The binder covered a patch of a carrier domain-containing protein from an unclassified Runella, made up of a helical face bearing both hydrophobic and charged side chains, the adjoining loops, and the C-terminal tail.

Target sequence: MVFDLVDLRQFMHRRYGIDPAKIHLGSELVADLGLDELDRIELFMYLEQRYEAIFPDESLIRYESILELIIYVVLKKMEEAIPKSPFFMAV

Starting antibody Fv: VH: QVQLKQSGPGLVQPGGSLSITCTVSGFSLTSYNVHWVRQSPGKGLEWLGVINSDGSTRYNTPFTSRLSINKDNSKSQVFFKMNSLQSNDTAIYYCARTLPFPLPFMDYWGQGTLVTVSA VL: DIQMTQSPVILSVSPGERVSFSCRASQSVNFFVHWYQQRTNGSPRLLIKYAILKFSGIPSRFSGSGSGTDFTLSINSVESEDIADYYCQQNFSNPLTFGAGTKLELK

Structure prediction before any mutation:
Amino acid sequence: MVFDLVDLRQFMHRRYGIDPAKIHLGSELVADLGLDELDRIELFMYLEQRYEAIFPDESLIRYESILELIIYVVLKKMEEAIPKSPFFMAV
Amino acid sequence: QVQLKQSGPGLVQPGGSLSITCTVSGFSLTSYNVHWVRQSPGKGLEWLGVINSDGSTRYNTPFTSRLSINKDNSKSQVFFKMNSLQSNDTAIYYCARTLPFPLPFMDYWGQGTLVTVSA
Amino acid sequence: DIQMTQSPVILSVSPGERVSFSCRASQSVNFFVHWYQQRTNGSPRLLIKYAILKFSGIPSRFSGSGSGTDFTLSINSVESEDIADYYCQQNFSNPLTFGAGTKLELK
């Protein structure tokens, strides 16, 4: 596993002033963490740069929680590394 | 308002064919996948297959020879066809949507179509 | 195929009680378990996605936990409208599979 939640907590604390204790897998970006649209765009850009991933334009309405962001990054990195994995055949 | 509305109940003779139309509203078939699931007393909830936003399909192995799923994006309709029905195919058939990869949970379901196979 | 085993078959509780539904996968499915509610004559309704995340509009009394092979759906104070069948479903591996369900009834 390559996703670093500690690093994400630190980034969000420094950038948005969010208490790291409020940042857990179930935390909702808007409802729990108070991120506005520009904050979420910046967060996605951080994740894109940090993990070499691409968030599609519809990401603002798709990813509501920390866990959903982690799942997207992890699955995207696995797809790039092992494109014929049985994991990516589950639709 | 997201909705999936299915065509009404069916009575099918053994060996016959089943056709169900799932008409969707509140979302585009070019942006979401549509799955088919049936529910029977003998096997409970059973996944049958999916038609993806790009038009590709995948079928559960026991059904590959007799199941066909198609869609018309402009009419917001998904078409389910199954051949060679037998009595154990009696079930309620549902359509349900998912986001494309990687978010494949079934967030909205149709009302179901009761299909009865009788002699 | 991955088998999803739900227990018990029936839960009987009084209003206001906490209840937990168990779901066990025959092999690890990570977080790729979803929970559905089905009322009599109704369609399945998504409650919990990815084992732990409440779906939009789901009351706060519902929660999910677990990862890997053991998963739990909980209602912290049961209400009469919660009378239904509850199903877990995995989408880690094809074919997608569901548990046999747990029926919730009130005493």

Residues are numbered sequentially along each chain, with H: and L: marking the binder's heavy and light chains and no prefix marking the target. Initially, CDR-H3 lay against Arg62, Tyr72 and Leu75, the light chain covered Leu25 and the stretch from Glu64 to Leu75, and both chains reached the tail. Nothing was measured: all structures were computed, and each effect came from comparing a variant's predicted interface with that of the running best.

## Trial 1

H:Phe101Lys, in CDR-H3, made predicted binding weaker, and the starting design was retained. The phenylalanine had rested on Leu75, whereas the lysine variant could not be docked with confidence. A flexible, charged side chain was probably a poor substitute for a ring against this hydrophobic residue.

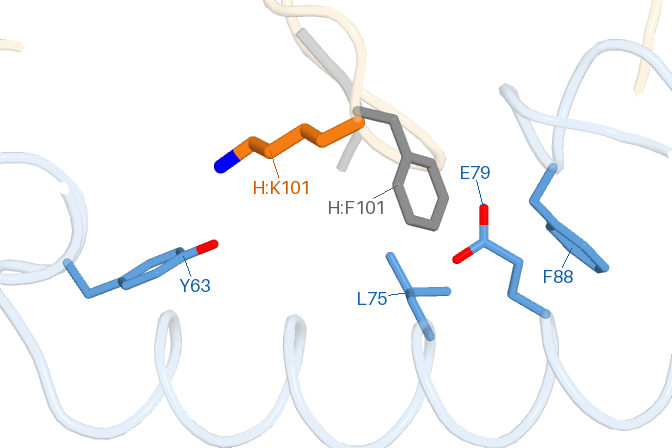
H:Phe101Lys near Tyr63, Leu75, Glu79 and Phe88, with the old side chain gray, the new one orange and target residues blue. The close-ups each come from a single predicted structure, whose polar contacts are dashed; a bond that most other predictions lack is treated as absent in the text.

## Trial 2

The predicted effect of H:Pro100Val + L:Leu53Glu was negative, and neither mutation was kept. H:Pro100 had only grazed Arg62, while L:Leu53, in CDR-L2, had lain against Ser65, Leu67 and Glu68. No reliable complex emerged. Replacing a hydrophobic contact with a carboxylate near Glu68 was a plausible cause, although the loss of proline's rigidity could also have mattered.

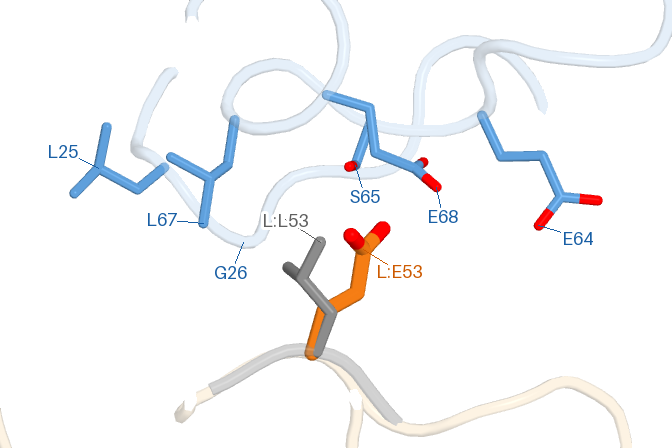
L:Leu53Glu laid onto the earlier pose, near Glu64, Ser65, Leu67 and Glu68.

## Trial 3

H:Phe101Trp + L:Asn30Phe was computed to be favorable and became the running best. Tryptophan kept the Leu75 contact and extended it to Lys76 and Glu79, whose aliphatic stems can support a broad ring. In CDR-L1, L:Phe30 brushed Phe87, where asparagine had had no steady partner. The contacts suggested a larger role for tryptophan, but neither mutation was tested alone.

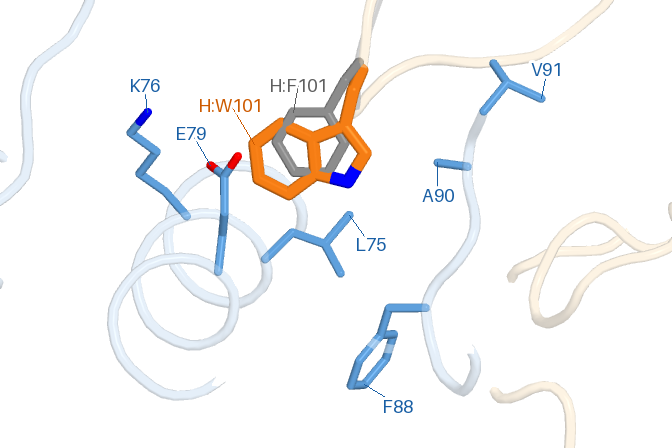
H:Phe101Trp among Leu75, Lys76, Glu79 and the tail residues Phe88, Ala90 and Val91.

## Trial 4

With H:Val50Ile + L:Lys49Tyr, predicted binding was much weaker, and the pair was discarded. H:Val50 had made no consistent target contact, but the framework residue L:Lys49 had formed salt bridges with Glu64 and Glu68. The variant's placement was uncertain. Since tyrosine cannot balance these acidic groups, the missing positive charge was the likelier explanation.

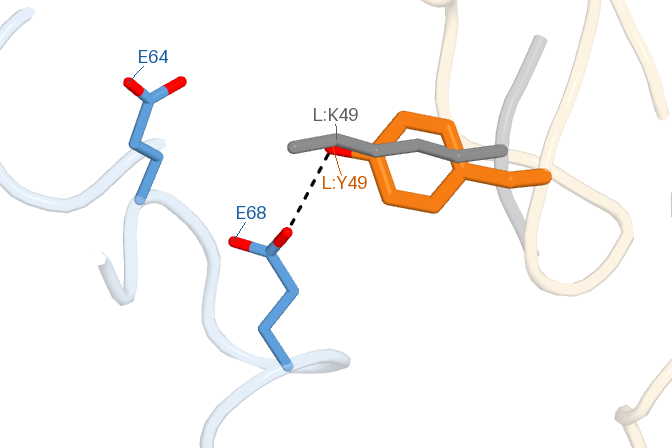
L:Lys49Tyr beside Glu64 and Glu68.

## Trial 5

H:Trp101Phe + L:Asn91His left predicted binding essentially unchanged, so the running best stood. Phenylalanine held Leu75 and Glu79, exchanging Lys76 for Phe88. In CDR-L3, histidine replaced faint contacts at Met89 and Ala90 with packing on Val91 and a hydrogen bond to its backbone. Hydrogen bonds also appeared from H:His35 to Val91 and from H:Pro100's backbone to Arg62, while H:Leu103 replaced L:Tyr50 against Glu68. Gains and losses apparently balanced.

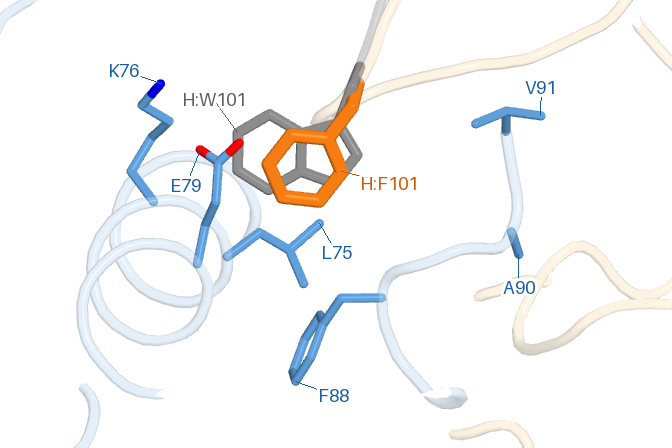
H:Trp101Phe with Leu75, Lys76, Glu79 and Phe88.

## Trial 6

L:Phe31Tyr + L:Lys49Ser was expected to reduce affinity sharply and was not adopted. L:Phe31 had covered Leu25 and Leu67, and L:Lys49 had paired with Glu64 and Glu68; the variant had no dependable binding geometry. Tyrosine preserves the ring, whereas serine is short and neutral, so suspicion again fell on the loss of lysine.

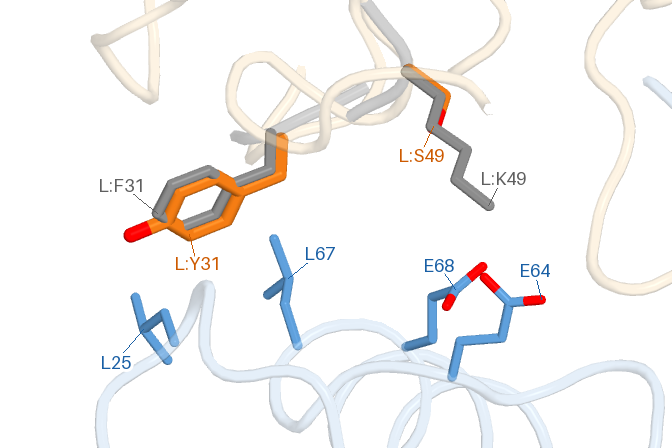
L:Phe31Tyr and L:Lys49Ser with Leu25, Glu64, Leu67 and Glu68.

## Trial 7

Two CDR-H3 mutations, H:Pro102Asp + H:Phe105Met, had a strongly negative predicted effect and were dropped. Proline had sat against Tyr72 and Leu75, while H:Phe105 had scarcely reached Glu68. The new complex was too uncertain to interpret, but aspartate would have brought charge to a hydrophobic surface and removed a constraint on the loop.

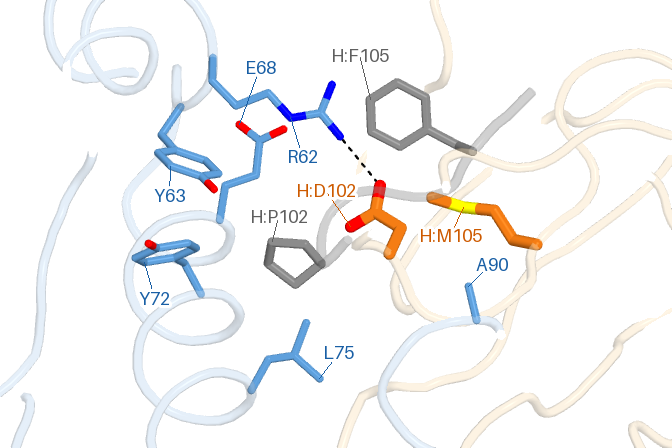
H:Pro102Asp and H:Phe105Met near Glu68, Tyr72 and Leu75.

## Trial 8

H:Trp101Phe + L:Leu53Phe was computed to be highly unfavorable, leaving the running best in place. The earlier contacts, tryptophan with Leu75, Lys76 and Glu79 and leucine with Ser65, Leu67 and Glu68, could not be followed into a credible new pose. Because H:Phe101 had been tolerated in trial 5, L:Phe53 was the stronger suspect, perhaps being too bulky for its site.

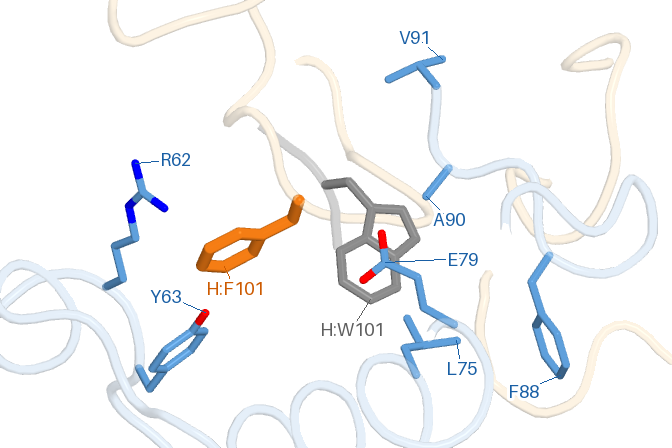
H:Trp101Phe laid onto the earlier pose, near Leu75, Glu79 and Phe88.

## Trial 9

Predicted binding became far weaker with H:Trp101Val + H:Pro102Phe, which was also set aside. The original residues had together covered Tyr72, Leu75, Lys76 and Glu79, and the variant found no convincing orientation. Both replacements were hydrophobic, suggesting that shape mattered too: valine lacks tryptophan's reach, and phenylalanine lacks proline's compact rigidity.

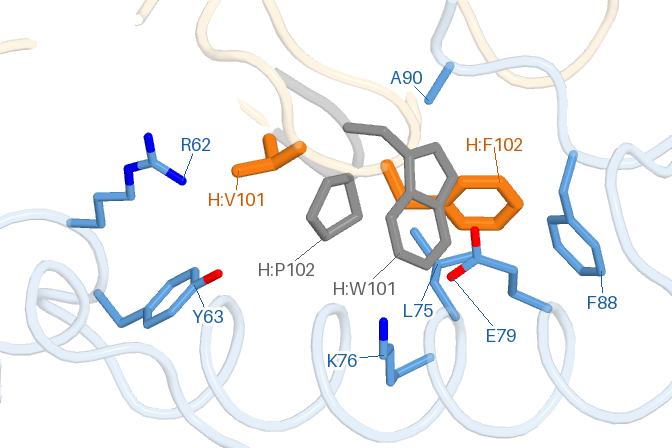
H:Trp101Val and H:Pro102Phe laid onto the earlier pose, near Leu75, Lys76 and Glu79.

## Trial 10

L:Phe31Tyr + L:Phe92Leu was expected to enhance affinity, and both mutations were carried forward. Tyrosine covered Leu25 and Leu67 as phenylalanine had. Leucine, in CDR-L3, stayed against Phe87 but lost a backbone hydrogen bond with Met89. These contacts did not explain the gain, though tolerance of L:Tyr31 further implicated L:Lys49Ser in trial 6.

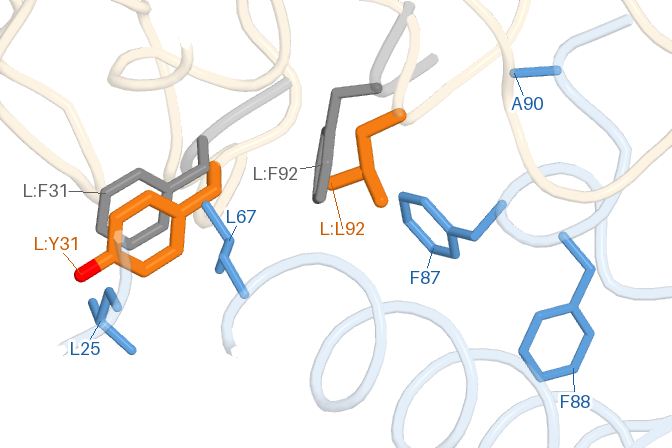
L:Phe92Leu and L:Phe31Tyr with Leu25, Leu67, Phe87 and Phe88.

## Trial 11

L:Phe32Leu alone made predicted binding stronger and joined the running best. This CDR-L1 position touched Ile71 and Leu75 both before and after. Elsewhere, L:Phe30 gained Ile71 and H:Pro100 settled against Arg62, while L:Leu53 lost Ser65. The smaller aliphatic side chain may have fitted the helix better, letting neighboring residues approach.

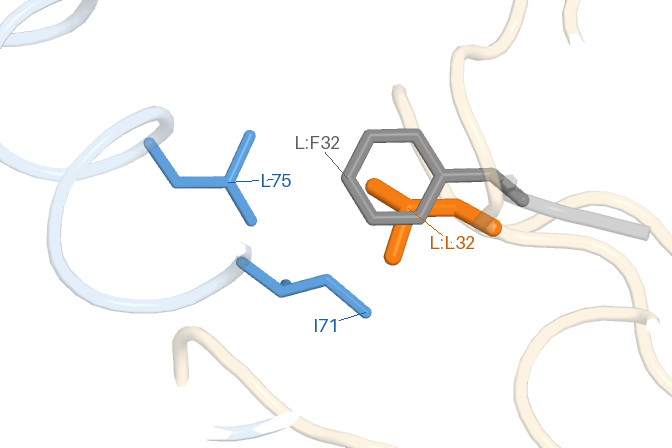
L:Phe32Leu against Ile71 and Leu75.

## Trial 12

For H:Asn52Arg + H:Pro104Ile + L:Asn91Thr + L:Asn94Ala, the predicted effect was positive, and all four were retained. L:Ala94 traded glancing tail contacts for a backbone-to-backbone hydrogen bond with Met89. H:Arg52, in CDR-H2, lightly touched Val91 as well as Ala90, whereas H:Ile104 and L:Thr91 gave up their predecessors' contacts with Val91. H:Arg58 gained Met89, H:Trp101 gained Ala90 and L:Leu92 gained Phe88. The tail seemed better seated, but no single mutation could be credited.

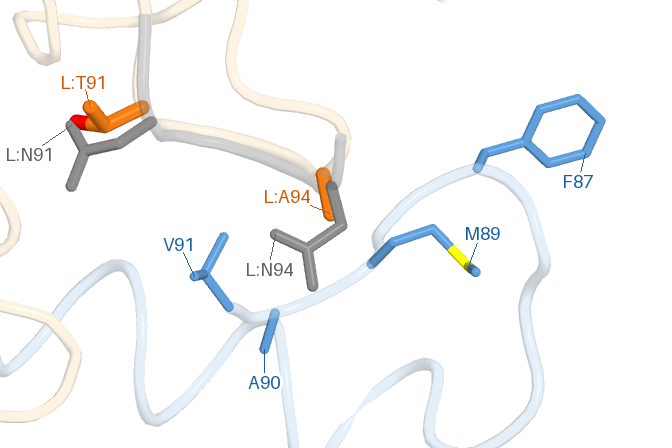
L:Asn94Ala and L:Asn91Thr beside Phe87, Met89, Ala90 and Val91.

## Trial 13

H:Pro100Glu + H:Trp101Met was expected to reduce affinity and went no further. Glutamate replaced proline's packing on Arg62 with a salt bridge, but also approached the like-charged Glu58. Methionine merely skimmed Glu79, where tryptophan had spanned Leu75, Lys76, Glu79 and Ala90. The salt bridge and a new contact between H:Ile104 and Val91 apparently could not offset the repulsion and lost ring surface.

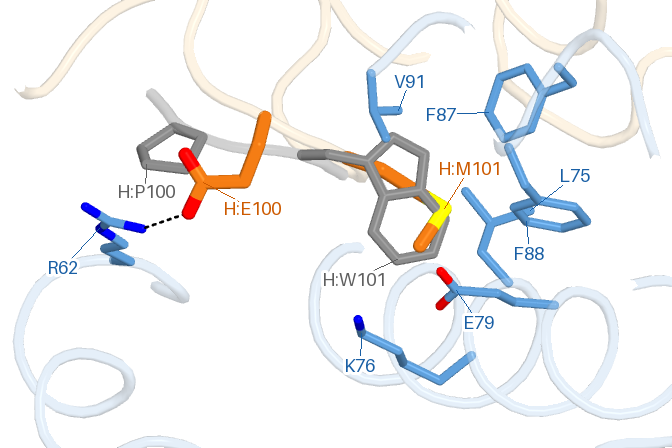
H:Trp101Met and H:Pro100Glu with Arg62, Leu75, Lys76 and Glu79.

## Trial 14

H:Arg58Glu + H:Pro102Phe weakened predicted binding, so the running best was unchanged. The pose shifted. H:Arg58, in CDR-H2, had lain on Met89 and hydrogen-bonded to Ala90's backbone; glutamate instead met Phe88, as did H:His35, H:Trp47 and H:Val50. H:Phe102 left proline's partner Tyr72 for Leu75, Lys76 and Glu79, and H:Trp101 lost Leu75. L:Leu92 and L:Ser93 also released the tail. The new ring may have competed with tryptophan while the tail lost an anchor.

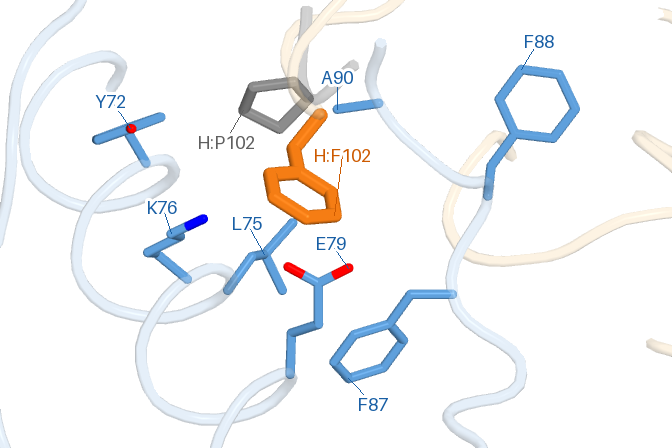
H:Pro102Phe near Tyr72, Leu75, Lys76 and Glu79.

## Trial 15

H:Phe105Glu + L:Leu92Phe was computed to be favorable and formed the new running best. The restored L:Phe92 reached Met78 as well as Phe88, bridging helix and tail. L:Gln27 gained a hydrogen bond to Phe87's backbone, and H:Leu103 moved from Arg62 to Ile71. H:Glu105 put a negative charge near Glu68, which phenylalanine had hardly touched, so the gain may have come despite it. Given trial 10, the preference at L:92 possibly depended on its surroundings.

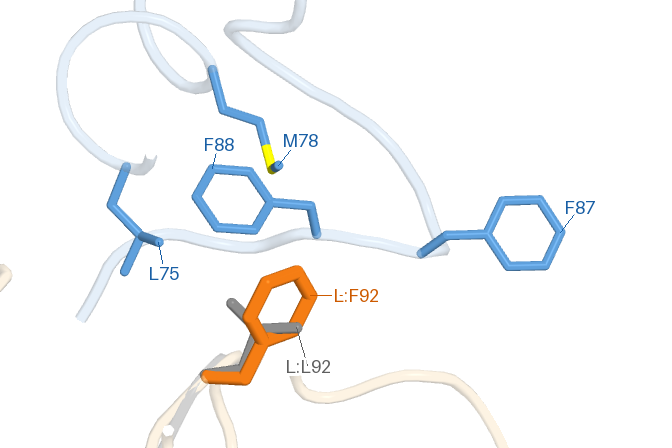
L:Leu92Phe among Leu75, Met78, Phe87 and Phe88.

## Trial 16

H:Pro102Thr + L:Phe30Trp + L:Tyr31Thr + L:Ile52Phe had a large negative predicted effect and was rejected. H:Pro102 had contacted Tyr72, Leu75 and Lys76; L:Phe30 had covered Ile71, Val74 and Leu75; and L:Tyr31 and L:Ile52 had shared Leu25 and Leu67. No trustworthy pose remained. Reshaping so many hydrophobic contacts probably spoiled the fit, but individual contributions could not be separated.

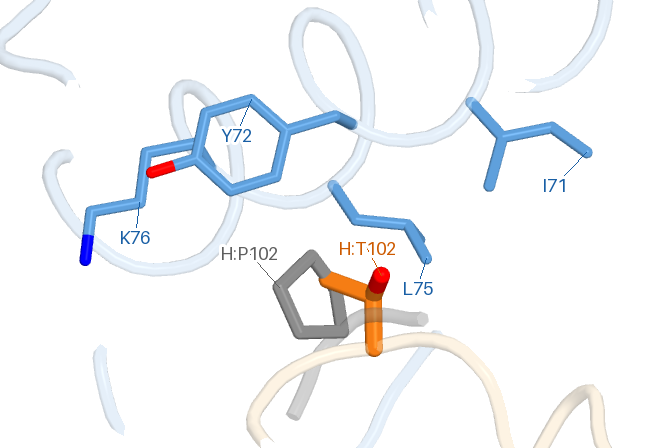
H:Pro102Thr near Ile71, Tyr72, Leu75 and Lys76.

## The final design and the target's preferences

The best design overall came from trial 15, with a confidently modelled interface and much stronger predicted binding than the start. It carried H:Asn52Arg + H:Phe101Trp + H:Pro104Ile + H:Phe105Glu + L:Asn30Phe + L:Phe31Tyr + L:Phe32Leu + L:Asn91Thr + L:Asn94Ala.

Final sequence: VH: QVQLKQSGPGLVQPGGSLSITCTVSGFSLTSYNVHWVRQSPGKGLEWLGVIRSDGSTRYNTPFTSRLSINKDNSKSQVFFKMNSLQSNDTAIYYCARTLPWPLIEMDYWGQGTLVTVSA VL: DIQMTQSPVILSVSPGERVSFSCRASQSVFYLVHWYQQRTNGSPRLLIKYAILKFSGIPSRFSGSGSGTDFTLSINSVESEDIADYYCQQTFSAPLTFGAGTKLELK

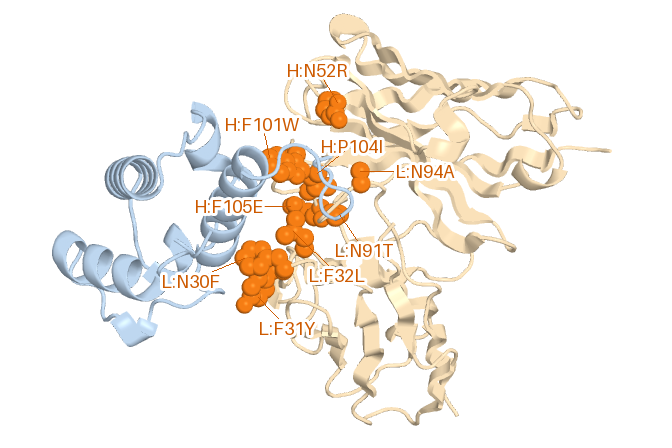
The final complex, with the target pale blue, the binder pale orange and side chains that differ from the start as orange spheres.

The predictions favored close hydrophobic coverage of the helix around Ile71 and Leu75: an aromatic residue at H:101, proline at H:102, phenylalanine at L:30 and leucine at L:32. Leucine at L:32 was the only gain traced to a single mutation. Around Leu25 and Leu67, they favored a ring at L:31 with aliphatic side chains at L:52 and L:53, and beside Glu68, a positive charge at L:49. The tail was held by packing from H:Trp101 and L:Phe92 and by hydrogen bonds to its backbone from H:Arg52, H:Arg58, L:Gln27, L:Ser93 and L:Ala94.

Although most mutations were tested only in combination, the predictions argued against removing L:Lys49, replacing H:Pro102, putting a nonaromatic residue at H:101, or introducing an acidic or aromatic side chain at L:53.